Biochemist: A helix carrying a phenylalanine forms part of the site on our target, a bacterial RNA-binding protein. The binder is a nanobody.

The target sequence is: MMEVYINDDFIKLQQVLKLARLVDEGSQAKFVINEGLVKLNGNICTQRGKKVVPGDKVYYDGNTVTVLKK

The starting nanobody is: EVQLLESGGGEVQPGGSLRLSCAASGFDIIGVYMSWYRQAPGKQREWVSTISFGGSTTYAESVKGRFTISRDNAKNTLYLQMSSLRAEDTAVYYCAKPAFYSPDPTGLTNLYWGQGTLVTVKP

Computed backbone of the complex, before any changes:
């Protein structure tokens, strides 16, 4: 179970992957999102700039990340 | 659940060849760095080769020119083609996947490991 905490009202999908350390850098985040390997709330999402809000769940690489507000 | 299952090990004469396989499940190998490591009896586990999400490959100096890492994304399988094998290549070979990326430069932390497959190069 992974949780990431944000100060703002949202975070971009690619930033969730980097913050959770599920990718090494932005080029990997872009690659895996474009390949359809990432789900947002159960649905494949290929938009690396998609706004992710507290309560959302991001699935990648066998991991589920819950985004929460500080 | 992340699982890594190595196979293809066995006994081989010096100068021989083997192809190791690592069947992966619980994730897609296309998007991650995948590596081979090996551990000889009485030695520490050492890095052998890595393939990046973009397909770039790197090798330990001791295996350059003799080993080739590759993958088949449709089969979700990582390979290590070994040729010109030497006695010093005798080891248990492990497939490895990052669990998450760390600033730690050791390369051994935060990895999932397979069970290993034994390669024996006869004297």
């Amino acid at each position: 179970m992974m949780e990431v905490y944000i100060n703002d009202d949202f975070i971009k999908l690619q930033q969730v992957l980097k913050l959770a350390r599920l990718v090494d850098e932005g080029s990997q985040a872009k690659f895996v999102i474009n390949e359809g390997l990432v789900k947002l709330n159960g649905n494949i999402c290929t938009q690396r700039g998609k706004k992710v809000v507290p309560g959302d769940k991001v699935y990648y690489d066998g991991n589920t990340v819950t985004v929460l507000k500080k | 659940e992340v699982q890594l299952l190595e196979s293809g090990g066995g006994e081989v004469q010096p100068g021989g060849s083997l192809r190791l396989s690592c069947a992966a499940s619980g994730f897609d190998i296309i998007g991650v760095y995948m590596s081979w490591y090996r551990q000889a009896p009485g030695k520490q586990r050492e890095w052998v080769s890595t393939i990046s999400f973009g397909g770039s490959t790197t090798y330990a100096e001791s295996v350059k020119g003799r080993f080739t890492i590759s993958r088949d994304n449709a089969k979700n399988t990582l390979y290590l083609q070994m040729s010109s094998l030497r006695a010093e290549d005798t080891a248990v070979y492990y497939c490895a996947k990052p669990a998450f990326y760390s600033p730690d430069p050791t390369g051994l932390t935060n990895l999932y490991w397979g069970q290993g497959t034994l390669v024996t190069v006869k004297p």

How do they meet?

Structural biologist: Every structure here is predicted, and effects on binding are computed rather than measured. Numbering runs sequentially along each chain, without an antibody scheme. CDR1 and CDR2 face the target helix bearing Q28 and F31, while CDR3 reaches the target's loops at R21 to D24 and at D61.

Biochemist: What does I30F+F53M+K97W do to the nanobody?

Structural biologist: Predicted affinity is far lower. Originally, I30 in CDR1 rests against target F31 and L37, F53 in CDR2 covers target S27, Q28 and F31, and K97 in CDR3 forms a salt bridge with target D61. Tryptophan cannot supply that charge, but the mutant has no reliable placement, and no single mutation can be blamed.

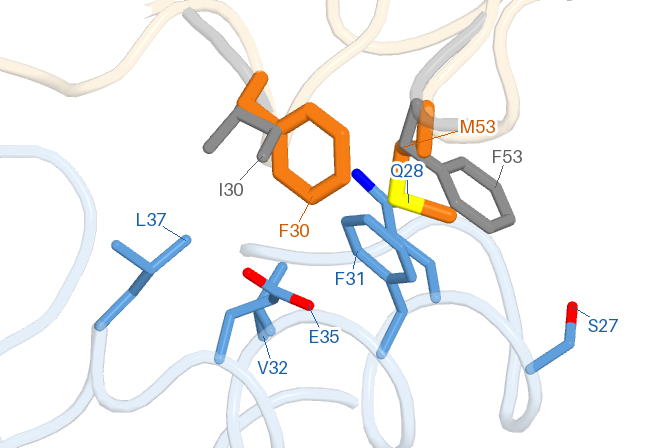
F53M and I30F are overlaid on the parent pose, with old side chains gray, new ones orange, and target residues, including Q28, F31 and L37, blue. Only one of the repeated predictions is pictured each time, with dashes for its possible hydrogen bonds; the description keeps to bonds found in a majority of the models.

Biochemist: And G54D, in CDR2?

Structural biologist: The calculation favors it, so this mutant becomes the parent sequence. Neither glycine nor aspartate makes a lasting contact with the target, which leaves the gain unexplained.

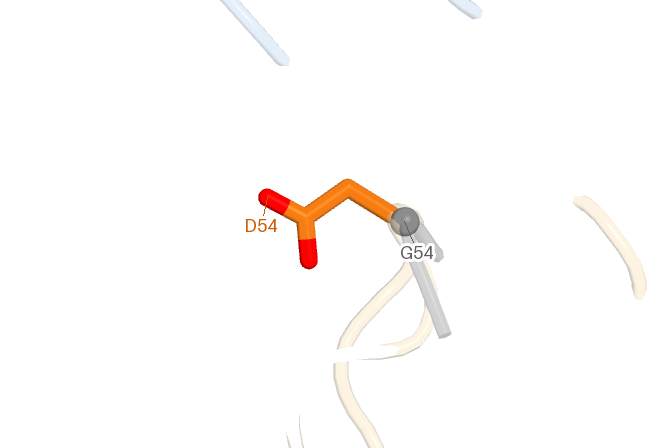
G54D is shown with no target residue near enough to draw.

Biochemist: What about F53S next door?

Structural biologist: It is strongly disfavored, with no dependable binding geometry. Serine is small and polar, and probably cannot replace the broad face that phenylalanine lays against the target helix.

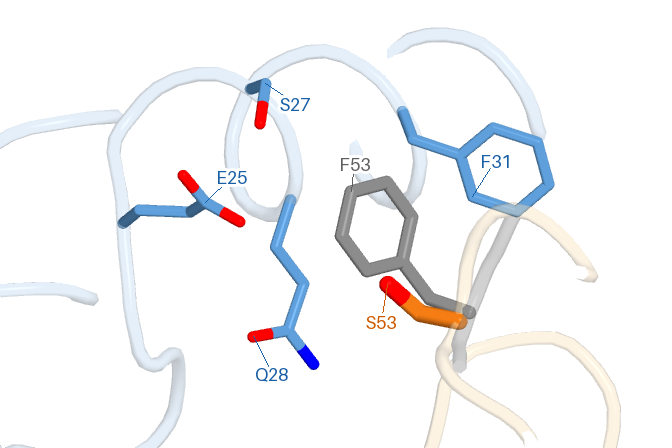
F53S is overlaid on the parent pose beside target S27, Q28 and F31.

Biochemist: How does F27D+F53L fare?

Structural biologist: Predicted affinity is much lower, and the mutant's position is uncertain. F27 in CDR1 only grazes target D61, but an aspartate there might repel it. Leucine keeps position 53 hydrophobic while giving up the flat ring. Either mutation could be responsible.

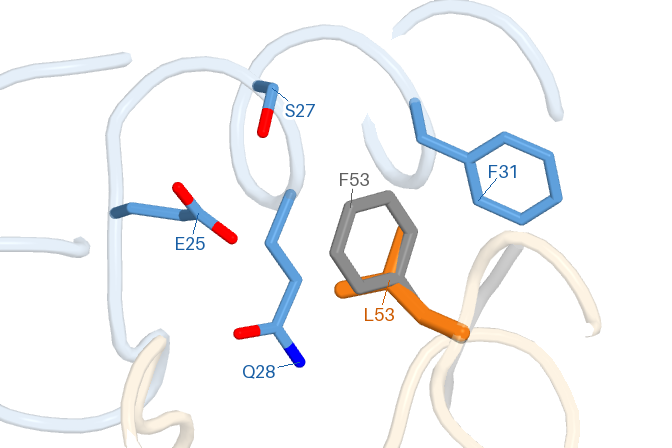
F53L is placed on the parent pose near target S27, Q28 and F31.

Biochemist: What happens with I30D+G31L+P98Y?

Structural biologist: The calculation heavily disfavors it and finds no convincing complex. I30D puts charge where isoleucine meets hydrophobic target F31 and L37. The backbone of binder G31 hydrogen-bonds to target Q28 and Y60, an approach that leucine may obstruct. P98 in CDR3 just brushes target D61, and tyrosine would need more room.

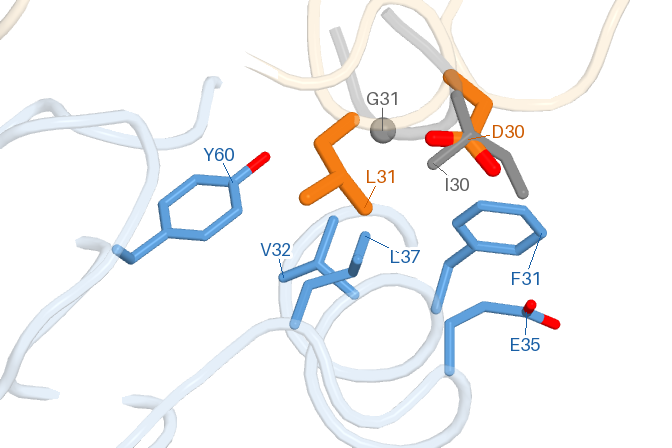
G31L and I30D are overlaid on the parent pose near target F31, L37 and Y60.

Biochemist: And A99K+P103A, both in CDR3?

Structural biologist: Predicted affinity is higher, and both join the parent sequence. Position 99 skims target L22 before and after, while A103 gains a light touch on target R21. Elsewhere, binder Y33 gains a hydrogen bond to target D24. The loops may settle differently, though neither mutation can take the credit alone.

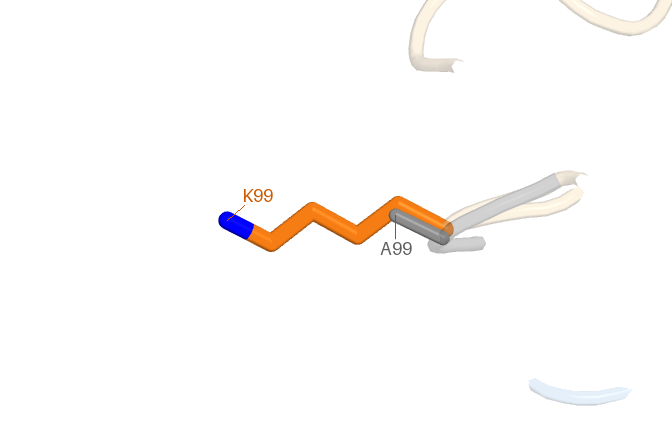
A99K appears with no target residue close enough to include.

Biochemist: What does F100L do in that loop?

Structural biologist: It lowers predicted affinity. Phenylalanine lies against target M2 and R21, whereas leucine keeps only R21. Binder Y33 also loses its bond to target D24, although binder I30 gains contact with target F31. An aromatic face may suit the arginine's flat, charged end better.

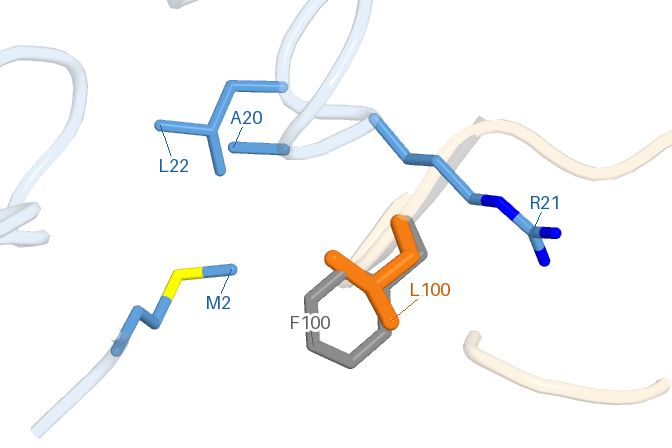
F100L is shown beside target M2 and R21.

Biochemist: How about Y33F+F53L+F100H?

Structural biologist: That mutant is strongly disfavored and cannot be placed with confidence. It removes the hydroxyl that bonds to target D24, takes the ring off the target helix, and offers target M2 and R21 a smaller, more polar ring. Their separate costs are unresolved.

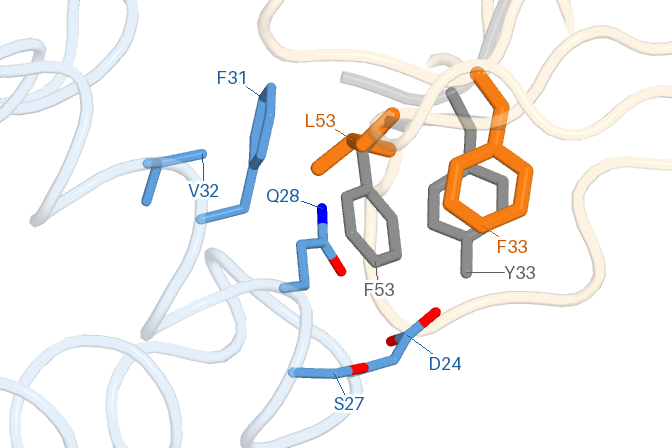
F53L and Y33F are shown with target D24, Q28 and F31.

Biochemist: And F100S+Y101M?

Structural biologist: Predicted affinity is lower. Serine loses target M2 and scarcely reaches R21. Methionine preserves Y101's backbone-to-backbone hydrogen bond with target R21 and its packing along L22, V23 and D24, but loses both packing and hydrogen bonding with target Q28. The backbone pairing seems to tolerate a side-chain change, while either lost ring could explain the decline.

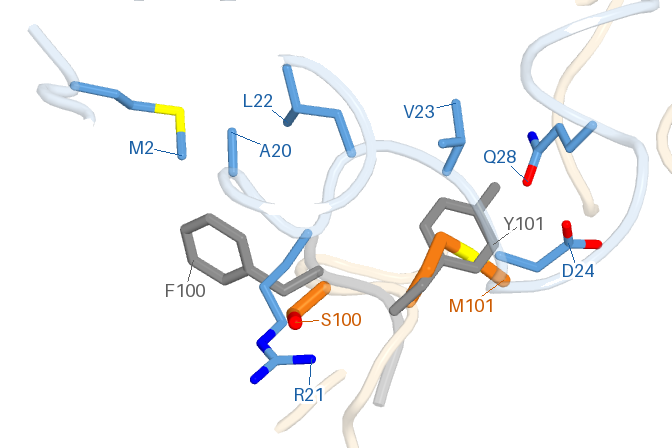
Y101M and F100S are shown with target M2, R21 to D24, and Q28.

Biochemist: What comes of D28M+G31L+Y101V?

Structural biologist: Far lower predicted affinity, without a trustworthy pose. D28 in CDR1 only brushes target L37 and D61. Leucine may crowd the binder backbone's approach at position 31, and valine lacks tyrosine's reach toward target Q28, but these effects cannot be separated.

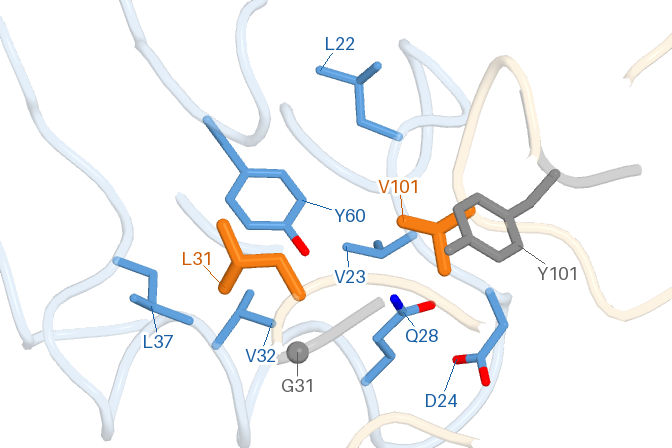
Y101V and G31L are overlaid on the parent pose near target L22, Q28 and Y60.

Biochemist: What about F53H+K97N?

Structural biologist: The calculation strongly disfavors it, leaving the new contacts uncertain. Histidine is more polar than the phenylalanine on the target helix, and neutral asparagine cannot reproduce lysine's salt bridge to target D61. Both are plausible costs.

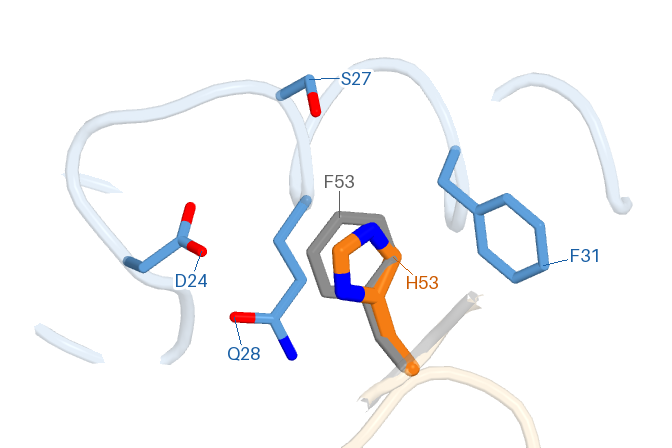
F53H is placed on the parent pose beside target S27, Q28 and F31.

Biochemist: And D28A alone?

Structural biologist: It is disfavored. Alanine gives up the faint contacts with target L37 and D61. Binder Y33 loses its bond to target D24, while binder I30 gains packing on target F31, so the effect may come through a shift in CDR1.

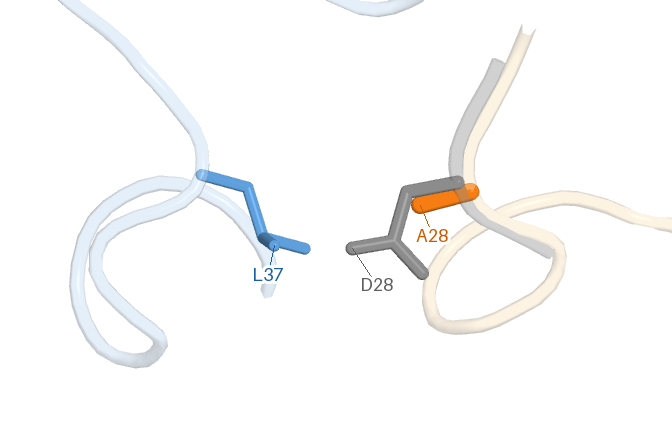
D28A is shown near target L37.

Biochemist: What does F53S do in the current parent sequence?

Structural biologist: Predicted affinity is again far lower, with no settled pose. The CDR3 mutations apparently cannot compensate for removing the ring from target S27, Q28 and F31.

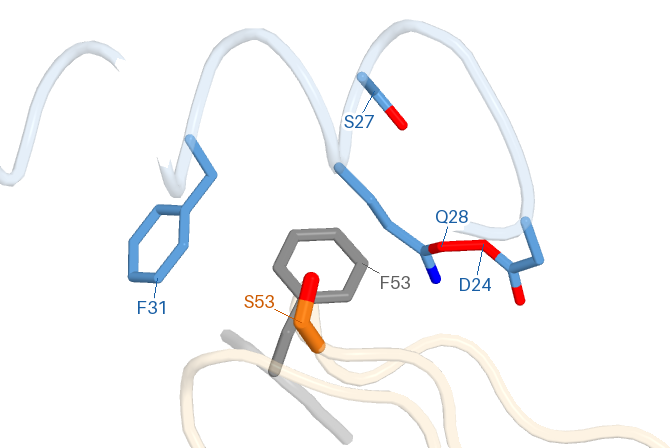
F53S is shown with target D24, S27, Q28 and F31.

Biochemist: How does G31A+Y33V+F53N compare?

Structural biologist: It is heavily disfavored, and no reliable complex emerges. Each original residue contacts target Q28. Adding a methyl group at the glycine while removing the neighboring rings may spoil the fit around that glutamine.

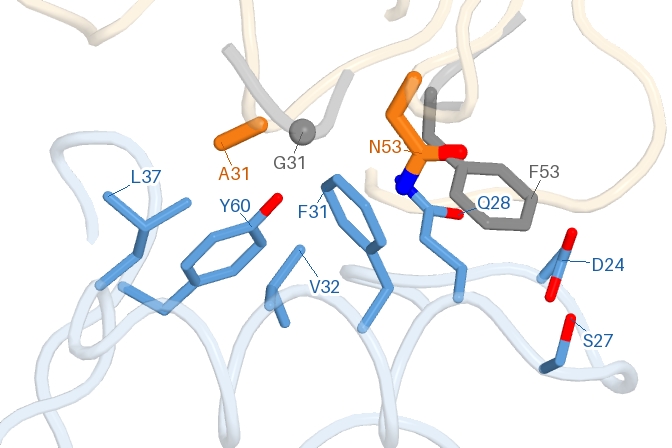
F53N and G31A are overlaid on the parent pose near target Q28, F31 and Y60.

Biochemist: And G26A+Y33V+Y101R?

Structural biologist: Predicted affinity is much lower, and the arrangement is unresolved. G26 in CDR1 has no persistent target contact, but both tyrosines meet target D24 and Q28. A short valine and a flexible, charged arginine probably replace them poorly.

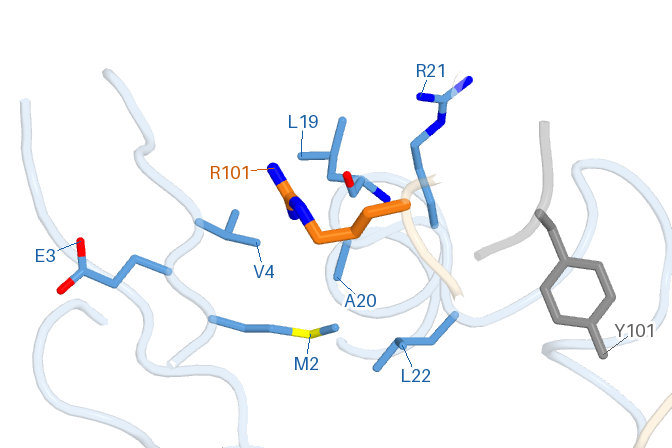
Y101R is placed on the parent pose near target M2, R21 and L22.

Biochemist: What about Y33E+S102F?

Structural biologist: The calculation disfavors it by a wide margin. In CDR3, F102 packs against target R21, which serine only grazed. However, E33 loses all of tyrosine's steady contacts with target D24 and Q28. A carboxylate probably suits that acidic neighborhood badly.

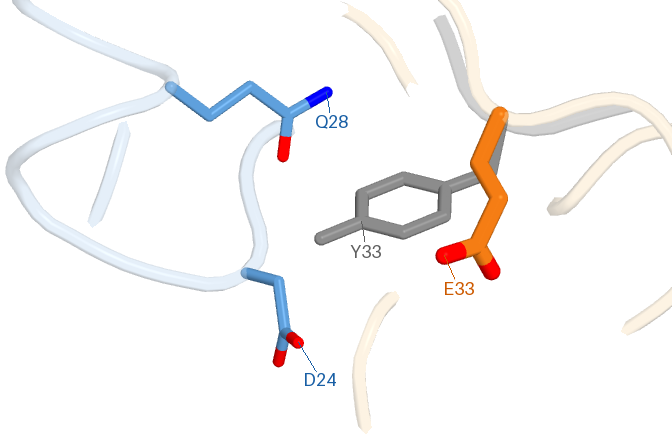
Y33E is shown beside target D24 and Q28.

Biochemist: And Y33F by itself?

Structural biologist: Predicted affinity is lower. The ring still rests on target D24 and Q28, but the hydrogen bond to D24 is gone. Since only the hydroxyl is removed, this suggests it contributes beyond the ring's packing.

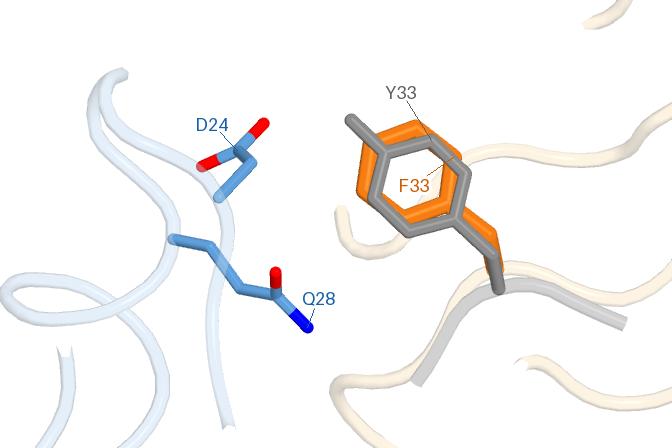
Y33F is shown with target D24 and Q28.

Biochemist: What happens with D28T+F100W+G107S?

Structural biologist: It is favored and becomes the parent sequence. T28 still brushes target L37 but leaves D61, possibly easing repulsion between aspartates. W100 lies on target R21 without M2, so that methionine contact seems dispensable. Position 107 in CDR3 has no steady contact either way. Binder Y33 switches its hydrogen bond from target D24 to E25, and binder G31 loses its bond to target Y60. The gain belongs to the combination.

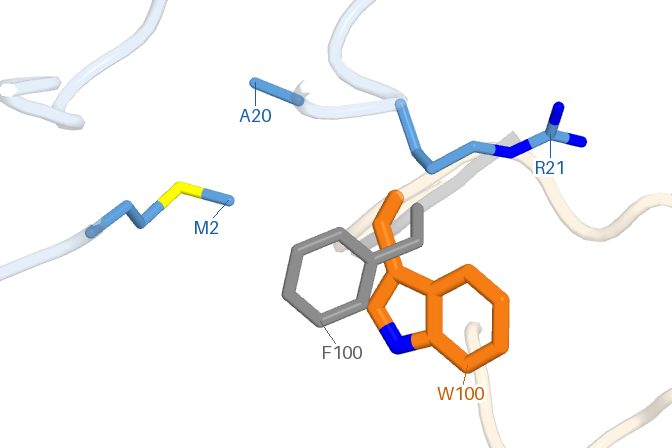
F100W is shown near target M2, A20 and R21.

Biochemist: And T28G from there?

Structural biologist: Predicted affinity is lower. Glycine grazes target D61 instead of L37. Binder G31 regains target Y60, binder Y33 returns from target E25 to D24, and binder D54 meets target F31. These contacts do not explain the decline; glycine may make CDR1 too flexible.

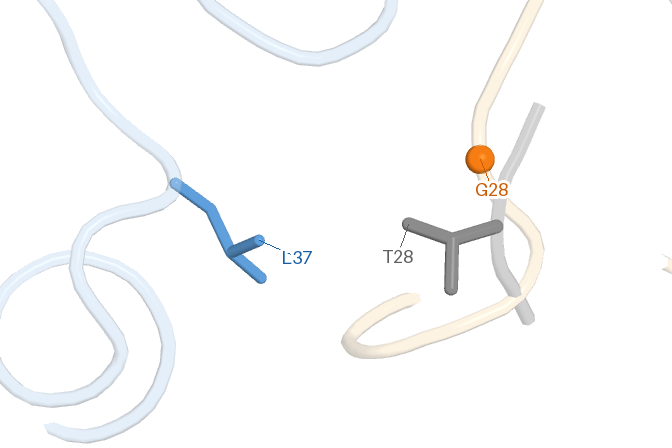
T28G is shown beside target L37.

Biochemist: Which sequence ranks highest overall?

Structural biologist: The one carrying D28T+G54D+A99K+F100W+P103A+G107S. Its predicted affinity is far higher than that of the starting nanobody, and its interface is modelled with confidence.

Its sequence is: EVQLLESGGGEVQPGGSLRLSCAASGFTIIGVYMSWYRQAPGKQREWVSTISFDGSTTYAESVKGRFTISRDNAKNTLYLQMSSLRAEDTAVYYCAKPKWYSADPTSLTNLYWGQGTLVTVKP

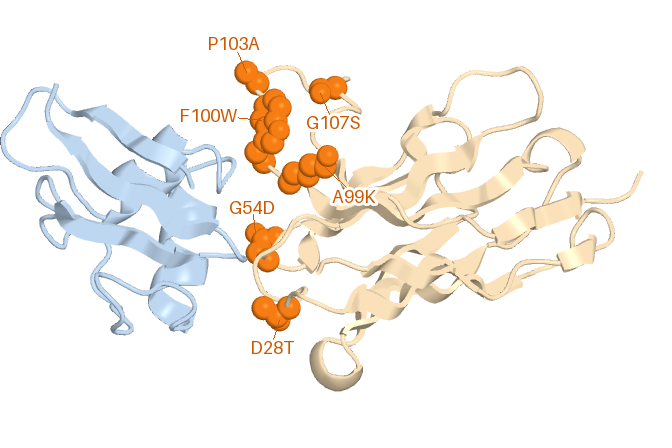
The whole complex shows the target in pale blue and the binder in pale orange, with side chains that differ from the start as orange spheres.

Biochemist: So what does this target want from a binder?

Structural biologist: The predictions favor surrounding target Q28 with aromatic rings and hydrogen bonds. Binder F53 covers the helix, with hydrophobic I30 joining it on target F31. Y33 offers a ring to target Q28 and a hydroxyl to D24 or E25. Y101 bonds to target Q28 and pairs its backbone with target R21, whose preferred neighbor at binder position 100 appears to be a large aromatic residue.

The favored sequences also keep G31 close to target Q28 and K97 paired with target D61, although those binder positions change only alongside others. At binder position 28, aspartate outranks alanine and threonine outranks glycine, despite little direct contact.

The calculation disfavors serine at binder position 53, leucine at 100 and loss of the hydroxyl at 33. With less certainty about individual causes, it also argues against bulk at 31, acidic residues at 30 or 33, replacing the tyrosine at 101, and removing the positive charge at 97.